# Fitting a minibinder to a DUF7417 domain-containing protein

A site that mixes hydrocarbon side chains with acids and exposed peptide groups poses a double problem: a binder must shield the nonpolar surface while compensating any polar group it strips of water. The target here, a DUF7417 domain-containing protein, presents such a site to a helical minibinder of 69 residues. All structures and outcomes are computed rather than measured, with each mutation judged from a predicted interface.

Target sequence: MTDSIEADEAPPKRHMTTLEACLICEGEKEADEATVLEAWAYLIRTGVVWSLQGFYGRTAADLIEGGTISRDGKVLV

Starting binder: SMSREEYLRRLADKAIETFREYPDFGREFERAAEEDIDPVGLVQFFGPYLSREERREVTRLILRRLRAQ

Predicted structure:
């Protein structure tokens, strides 16, 4: 993701933390579909997704195999 | 064969191992727990199907371990 200078002041422009991403991915925090994909991408990009319970690893693997998110955590759709 | 108490300890151990690798995640967890927010969803990242009281106990175990470092 390019945090272009579209407004450029606040790095980082992403406000999602690992905690928030986990809450979104398991449905405890509501988010639209694009944000849900970004949460999964975040967990894949950081690698934390593989350290959590099996639901996370299985879902991440499905998203990568299906071409939805790259192995380095970029949303491809 | 594993008791519920041993299961909760294993979840706390797994959380601590994860937080050592991802320290920002651990700090976020600690902050959320200190804000008097029931982090019932938080410990499910490490293992499902915990009662509310079990979630509180796992949280206490995690916080104790974090603070002992």
């Amino acid at each position: 993701m390019t945090d272009s200078i579209e407004a450029d002041e606040a790095p980082p422009k992403r406000h999602m933390t690992t905690l928030e991403a986990c809450l979104i991915c398991e449905g405890e925090k509501e988010a639209d579909e694009a944000t849900v994909l970004e949460a999964w991408a975040y967990l894949i990009r950081t690698g934390v997704v593989w350290s959590l319970q099996g639901f996370y690893g299985r879902t991440a693997a499905d998203l990568i195999e299906g071409g939805t998110i790259s192995r380095d955590g970029k949303v491809l759709v | 064969s594993m008791s519920r108490e041993e299961y909760l300890r294993r979840l706390a151990d797994k959380a601590i191992e994860t937080f050592r690798e991802y320290p920002d995640f651990g700090r976020e967890f600690e902050r959320a727990a200190e804000e008097d927010i029931d982090p019932v969803g938080l410990v499910q990242f490490f293992g499902p199907y915990l009662s509310r009281e079990e979630r509180r106990e796992v949280t206490r175990l995690i916080l104790r371990r974090l603070r002992a470092q």

Each round mutates the baseline, the best design so far, which at first is the starting binder.

## Round 1: G41A/F45E/F46L

The predicted consequence of G41A/F45E/F46L is greatly weakened binding. In the baseline, F45 rests against target L19, C22, L23 and E26, F46 meets target L52, and G41 grazes target E26 and E28. Glutamate at 45 would bring negative charge among leucines and beside another acid, a plausible cause of the loss. The variant has no reliable placement on the target and is dropped.

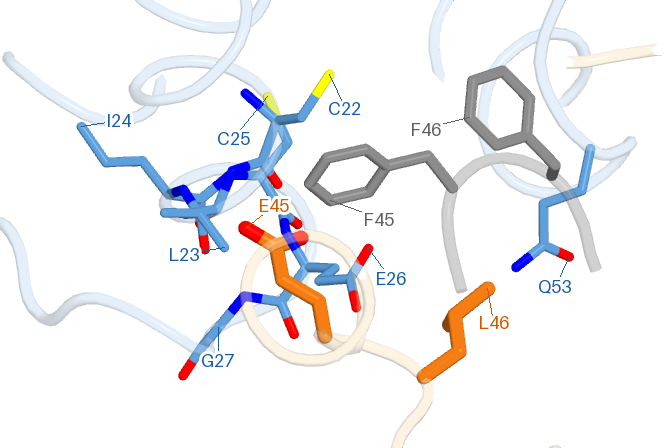
F45E and F46L laid onto the baseline pose, with old side chains in gray, new ones in orange and target residues, including C22, L23 and E26, in blue. Dashes in these pictures mark polar contacts in a single prediction; the discussion ignores those that don't recur across predictions.

## Round 2: F25W/Q44A/F45Y

Where F25W/Q44A/F45Y is made, predicted affinity falls, and the baseline stands. Binder F25 normally covers target T18, L19 and V48, while Q44 hydrogen-bonds to target Q53 through its own backbone, as alanine also could. Both rings stay aromatic but grow, which may crowd their sites, although the variant's position is too uncertain to confirm this.

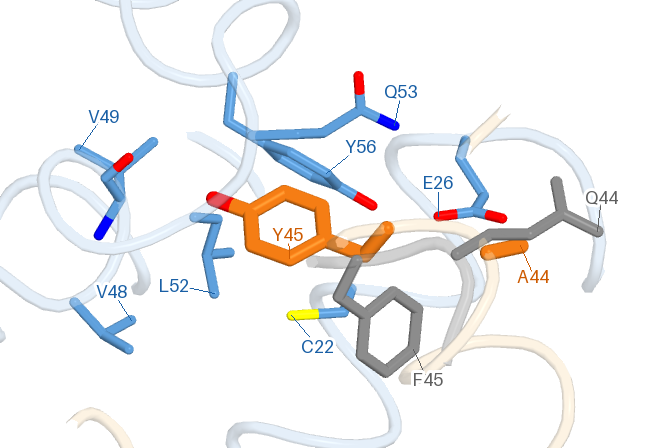
F45Y and Q44A overlaid on the baseline pose near target C22, E26, L52 and Q53.

## Round 3: E21R/F25K/A32Y

Predicted affinity after E21R/F25K/A32Y stands far below that of the baseline, which is kept. Binder E21 and A32 only brush target S51 and L19, respectively. No clear binding geometry emerges, but suspicion falls on F25K, which offers a charged amine to a largely nonpolar patch.

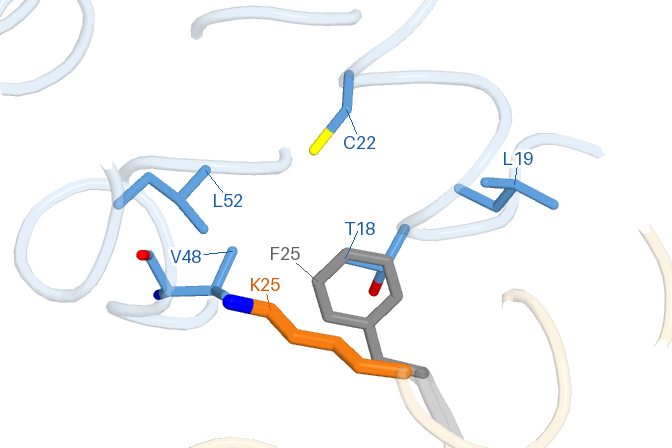
F25K superimposed on the baseline pose beside target T18, L19 and V48.

## Round 4: E21A/Y22E/F25T

The E21A/Y22E/F25T variant's computed affinity decreases sharply. From a binder loop, Y22 ordinarily hydrogen-bonds to the backbone of target T46, G47 and V48 and leans on V48. Changing it together with F25 removes both rings covering that valine, which may explain why the variant finds no definite position. It is set aside.

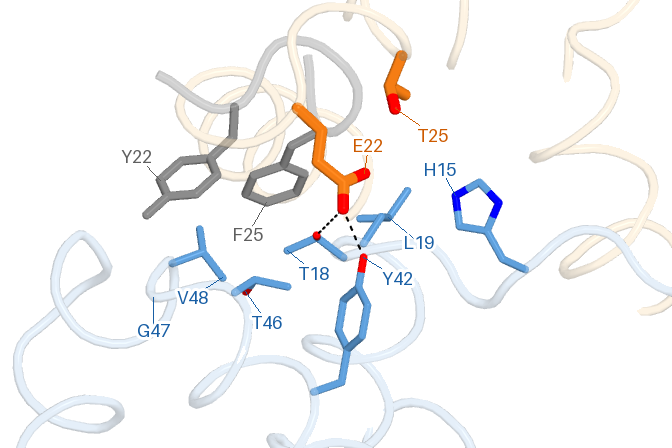
Y22E and F25T with target T18, L19, T46, G47 and V48.

## Round 5: K14T/Y22M/E28K

Variant K14T/Y22M/E28K brings a large loss of predicted affinity and is discarded. In the baseline, K14 hydrogen-bonds to the backbone of target S51 and lies against L52, while binder E28 meets target T17 and L19. The new contacts are uncertain, but threonine lacks lysine's reach and methionine lacks tyrosine's hydroxyl, so bonds to the target backbone probably suffer.

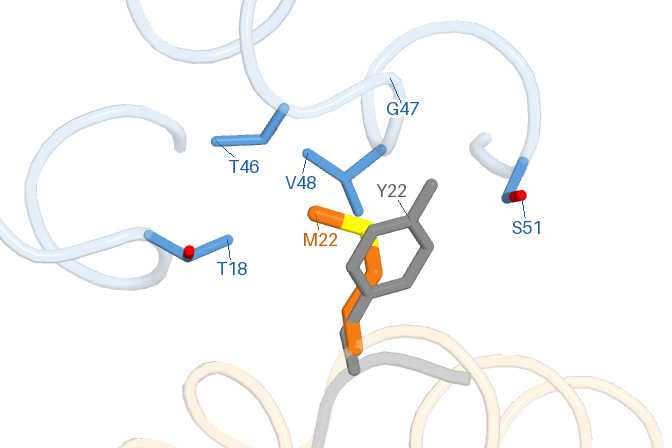
Y22M laid onto the baseline pose beside target T46, G47, V48 and S51.

## Round 6: E28V/G41A/F45A

For E28V/G41A/F45A, the computed binding outlook is strongly negative, and the baseline remains. A methyl group cannot span the surface that binder F45 covers across target L19, C22 and L23. Lost burial is a reasonable inference, though the complex is poorly defined and the accompanying mutations may contribute.

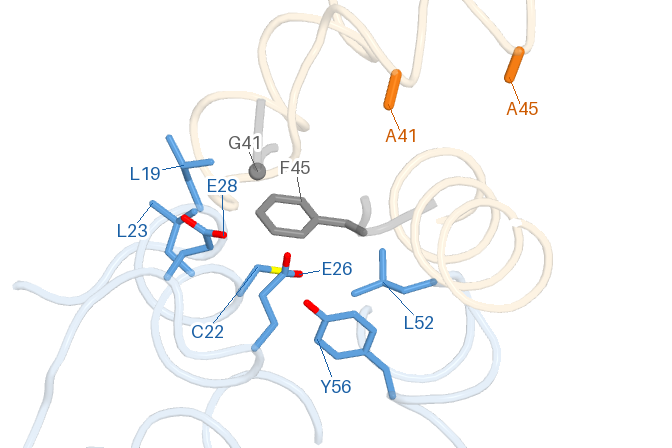
F45A and G41A overlaid on the baseline pose near target L19, C22, L23 and E26.

## Round 7: E21Y/F25V/Q44H

The expected consequence of E21Y/F25V/Q44H is much weaker binding, so nothing carries forward. Valine keeps binder position 25 nonpolar but is probably too short to bridge target L19 and V48. Hydrophobicity alone may therefore be insufficient, although there is no dependable structure to show it.

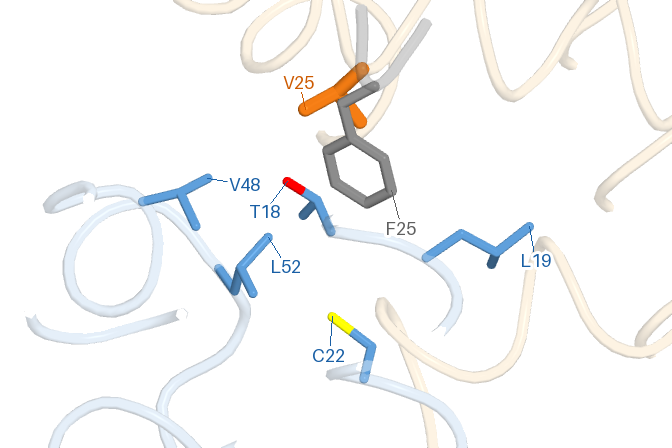
F25V with target T18, L19, C22, V48 and L52.

## Round 8: Y22E/E28L/F45L

With Y22E/E28L/F45L in place, modelled affinity drops steeply, and the baseline holds. Ionized glutamate cannot donate a hydrogen bond to the target backbone as binder Y22 can, and leucine lacks the flat face that F45 presents to the target helix. Either could account for the variant's unsettled placement.

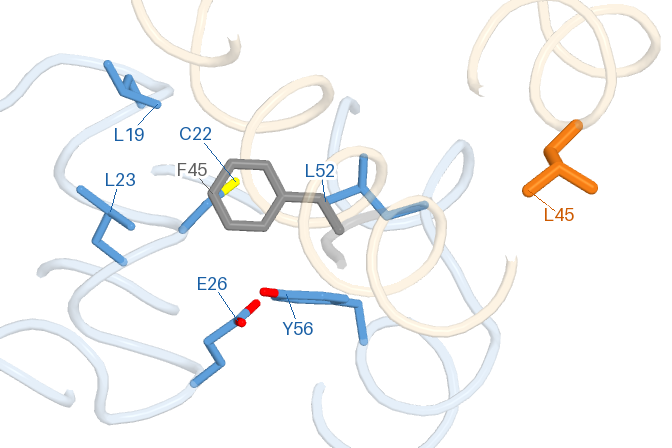
F45L superimposed on the baseline pose against target L19, C22, L23 and E26.

## Round 9: F25T/L42I/F45H

Computed affinity after F25T/L42I/F45H lies far below the baseline's, and the variant is rejected. All three original side chains touch target L19. With two made more polar and the third reshaped, that leucine plausibly loses its hydrophobic cover, though the new arrangement cannot be established.

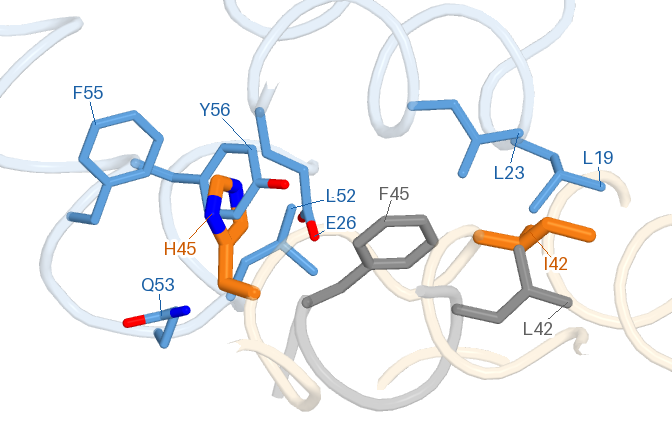
F45H and L42I laid onto the baseline pose near target L19, L23, E26 and Q53.

## Round 10: Y22T/E28Q/F46W

The Y22T/E28Q/F46W variant's predicted affinity declines greatly, leaving the baseline unchanged. Threonine retains a hydroxyl at binder position 22, but probably holds it too close to the main chain to reach target T46 and G47. Tryptophan also adds bulk where F46 meets target L52. Both readings rest on the old contacts, since the new ones are unresolved.

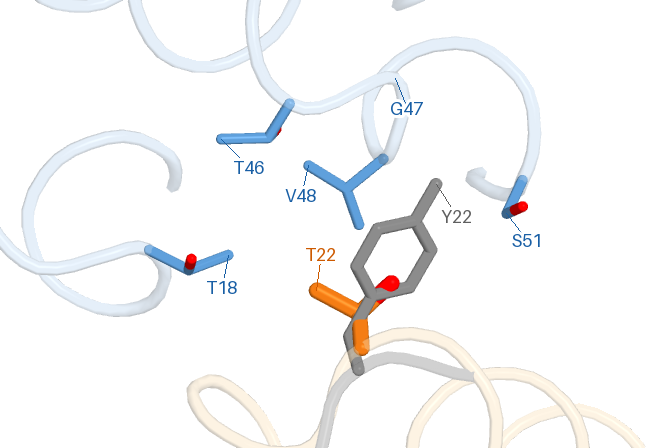
Y22T overlaid on the baseline pose beside target T46, G47 and V48.

## Round 11: F25I/F45I/F46W

Variant F25I/F45I/F46W gives a heavy loss of predicted affinity and is not retained. The binder stays hydrophobic opposite target L19, V48 and L52, yet no convincing complex forms. This suggests that shape matters: branched isoleucine and bulky tryptophan fill space differently from a phenyl ring.

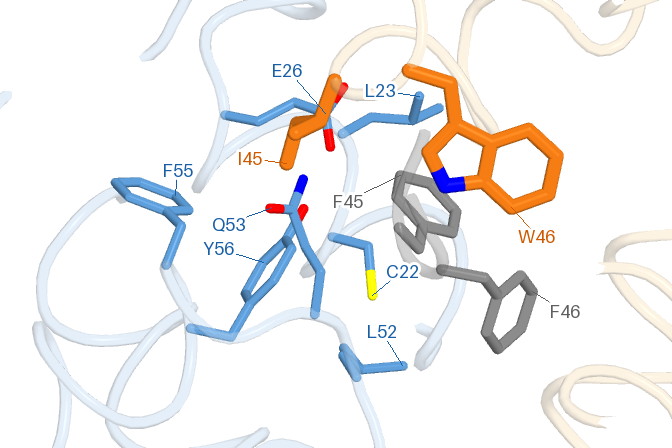
F45I and F46W superimposed on the baseline pose near target C22, L23, L52 and Q53.

## Round 12: Y22N/E28D/F46L

The modelled binding outlook for Y22N/E28D/F46L is very unfavorable, so the baseline stays. Each mutation shortens a binder side chain, facing target V48, L19 and L52, respectively. Asparagine can donate hydrogen bonds but lacks tyrosine's length and ring. With the bound geometry in doubt and three changes together, the loss cannot be apportioned.

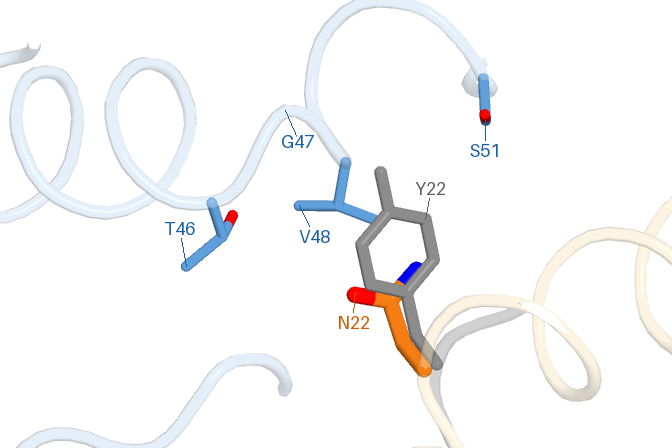
Y22N laid onto the baseline pose beside target T46, G47, V48 and S51.

## Round 13: Y22V/Q44E/F46W

Y22V/Q44E/F46W has the predicted consequence of severely weakened binding and is dropped. Valine's side chain cannot replace the hydrogen bonds from binder Y22 to the target backbone, whereas glutamate at 44 could in principle keep the main-chain bond to target Q53. The aromatic replacements seem the likelier causes, though the variant cannot be placed reliably.

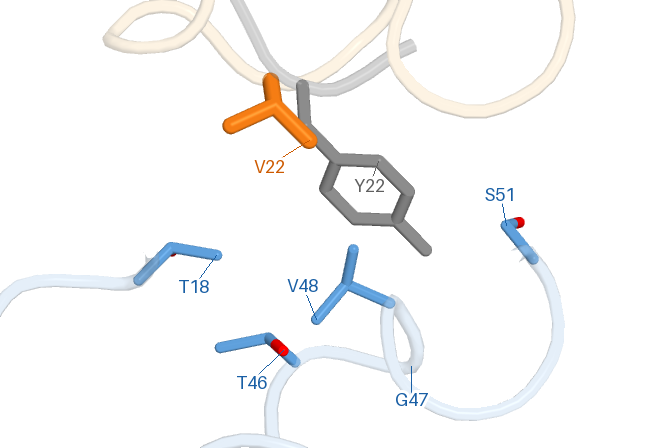
Y22V overlaid on the baseline pose near target T46, G47 and V48.

## Round 14: T18S/Q44L/F46W

Where T18S/Q44L/F46W is made, expected affinity plunges, and the baseline is kept. Binder T18 only skims target V48 and S51, and Q44 bonds through its backbone. The binding mode becomes uncertain even with Y22, F25 and F45 intact, hinting that tryptophan fits poorly against target L52, although F46W is not isolated.

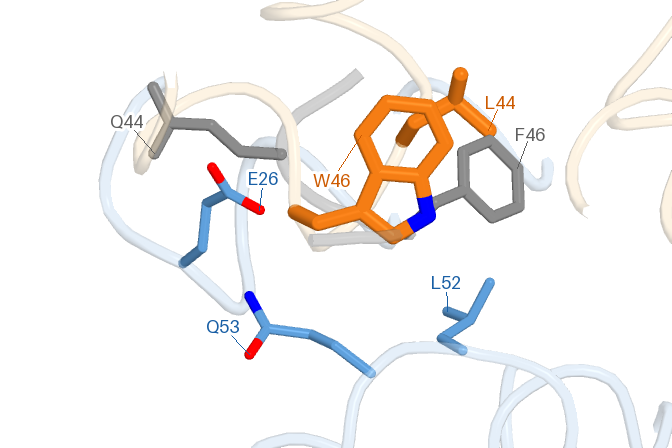
Q44L and F46W superimposed on the baseline pose with target E26, L52 and Q53.

## Round 15: T18V/G41R/T59A

Predicted affinity after T18V/G41R/T59A stands above that of the baseline, and all three mutations carry forward. Where glycine scarcely reached the site's acidic edge, binder R41 forms a salt bridge with target E28. Binder V18, with a methyl in place of threonine's hydroxyl, settles against target S51. Position 59 has no persistent target contact before or after, and binder L42 loses its packing against target L19. The new contacts plausibly outweigh that loss, but their shares are unknown.

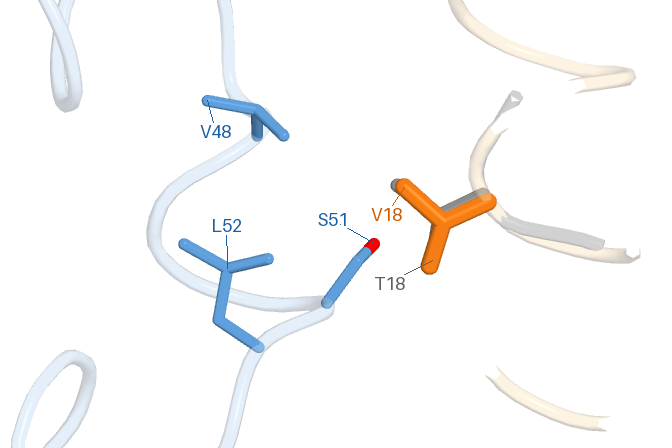
T18V with target V48, S51 and L52.

## Round 16: E28D/R41M/G47A

The E28D/R41M/G47A variant's computed affinity increases greatly, making it the new baseline. Binder M41 gives up the salt bridge and lies along target L23, E26 and E28. Flexible, nonpolar methionine may suit the leucine and the methylene groups of the glutamates, without the cost of desolvating arginine.

Binder E28 in the preceding model touches target T17 and L19 and hydrogen-bonds to T17 and the L19 backbone; the shorter D28 keeps only the packing against L19. Binder A47, like the glycine before it, merely grazes target Q53. Contacts at these two positions do not explain the gain, though either mutation may contribute.

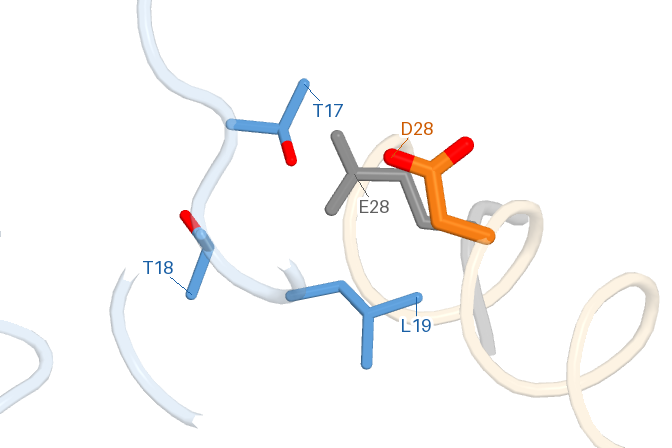
E28D with target T17, T18 and L19.

## Round 17: F29K/F45L/F46I

Variant F29K/F45L/F46I shows a large loss of predicted affinity against the new baseline and is discarded. It removes the rings facing target C22, L23 and L52, and adds charge where binder F29 lightly touches target L19. No trustworthy complex results, suggesting that M41 cannot compensate for this combined disruption.

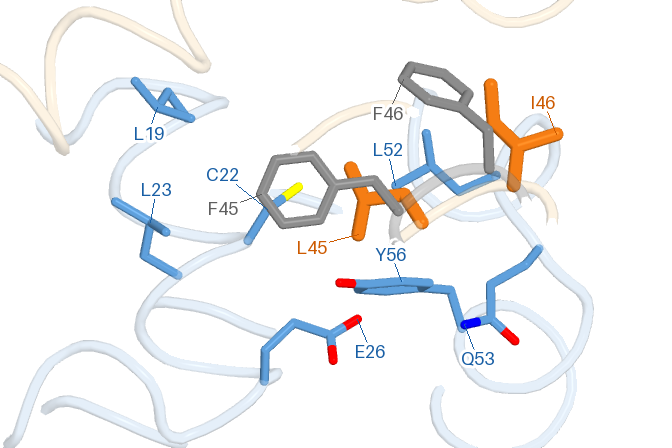
F45L and F46I laid onto the baseline pose near target L19, C22, L23 and L52.

## Round 18: V18Y/M41N/F45Y

For V18Y/M41N/F45Y, the predicted binding outlook is far poorer, and the baseline stands. Binder V18, now only in glancing contact with target V48 and S51, becomes much bulkier. Asparagine at 41 and a hydroxyl at 45 both add polarity near target L23. Crowding and desolvation are possible causes, but the variant's orientation is indeterminate.

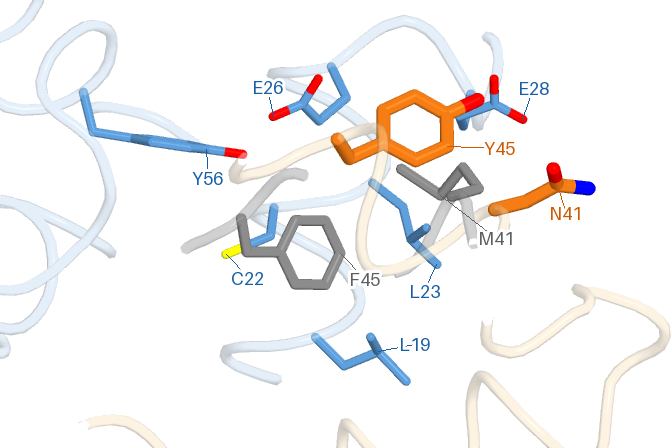
F45Y and M41N overlaid on the baseline pose near target L19, L23, E26 and E28.

## What the target asks of a binder

The best design comes from round 16, with predicted binding far above the start. Its net mutations are T18V/E28D/G41M/G47A/T59A.

Final binder: SMSREEYLRRLADKAIEVFREYPDFGRDFERAAEEDIDPVMLVQFFAPYLSREERREVARLILRRLRAQ

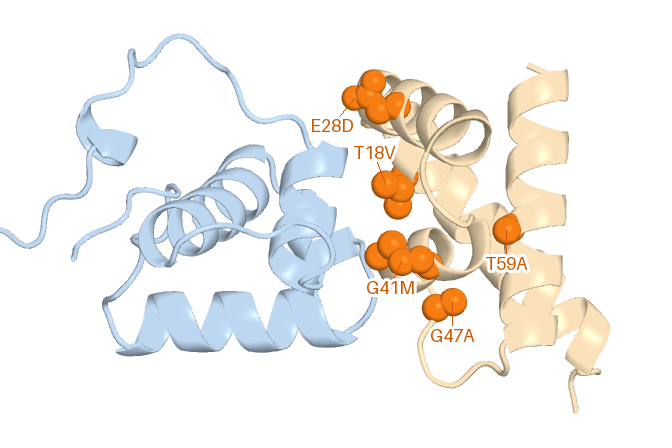
The whole final complex, with the target in pale blue, the binder in pale orange and side chains that differ from the start as orange spheres.

The predictions favor an aromatic core, well defined in the final model. Binder Y22 packs against target T46 and V48 and hydrogen-bonds to their backbone. F25 covers target T18, L19 and V48; F45 spans target L19, C22, L23 and E26; and F46 meets target L52. Target Q53 is held by the backbones of binder Q44 and F45 and by packing from P48.

The modelled gains come from around this core, always through combined mutations. They favor a long side chain at binder position 41, with methionine in the best combination, where it joins I37 against target L23. Valine at binder position 18, aspartate at 28 and alanines at 47 and 59 are compatible with that arrangement.

Every losing variant alters at least one of the four core aromatics, and neither improvement alters any. Although no mutation is tested alone, the predictions argue against charged, smaller or bulkier replacements there. They favor keeping tyrosine at binder position 22 and phenylalanine at 25, 45 and 46, while extending nonpolar contact toward target L23 and its neighboring glutamates.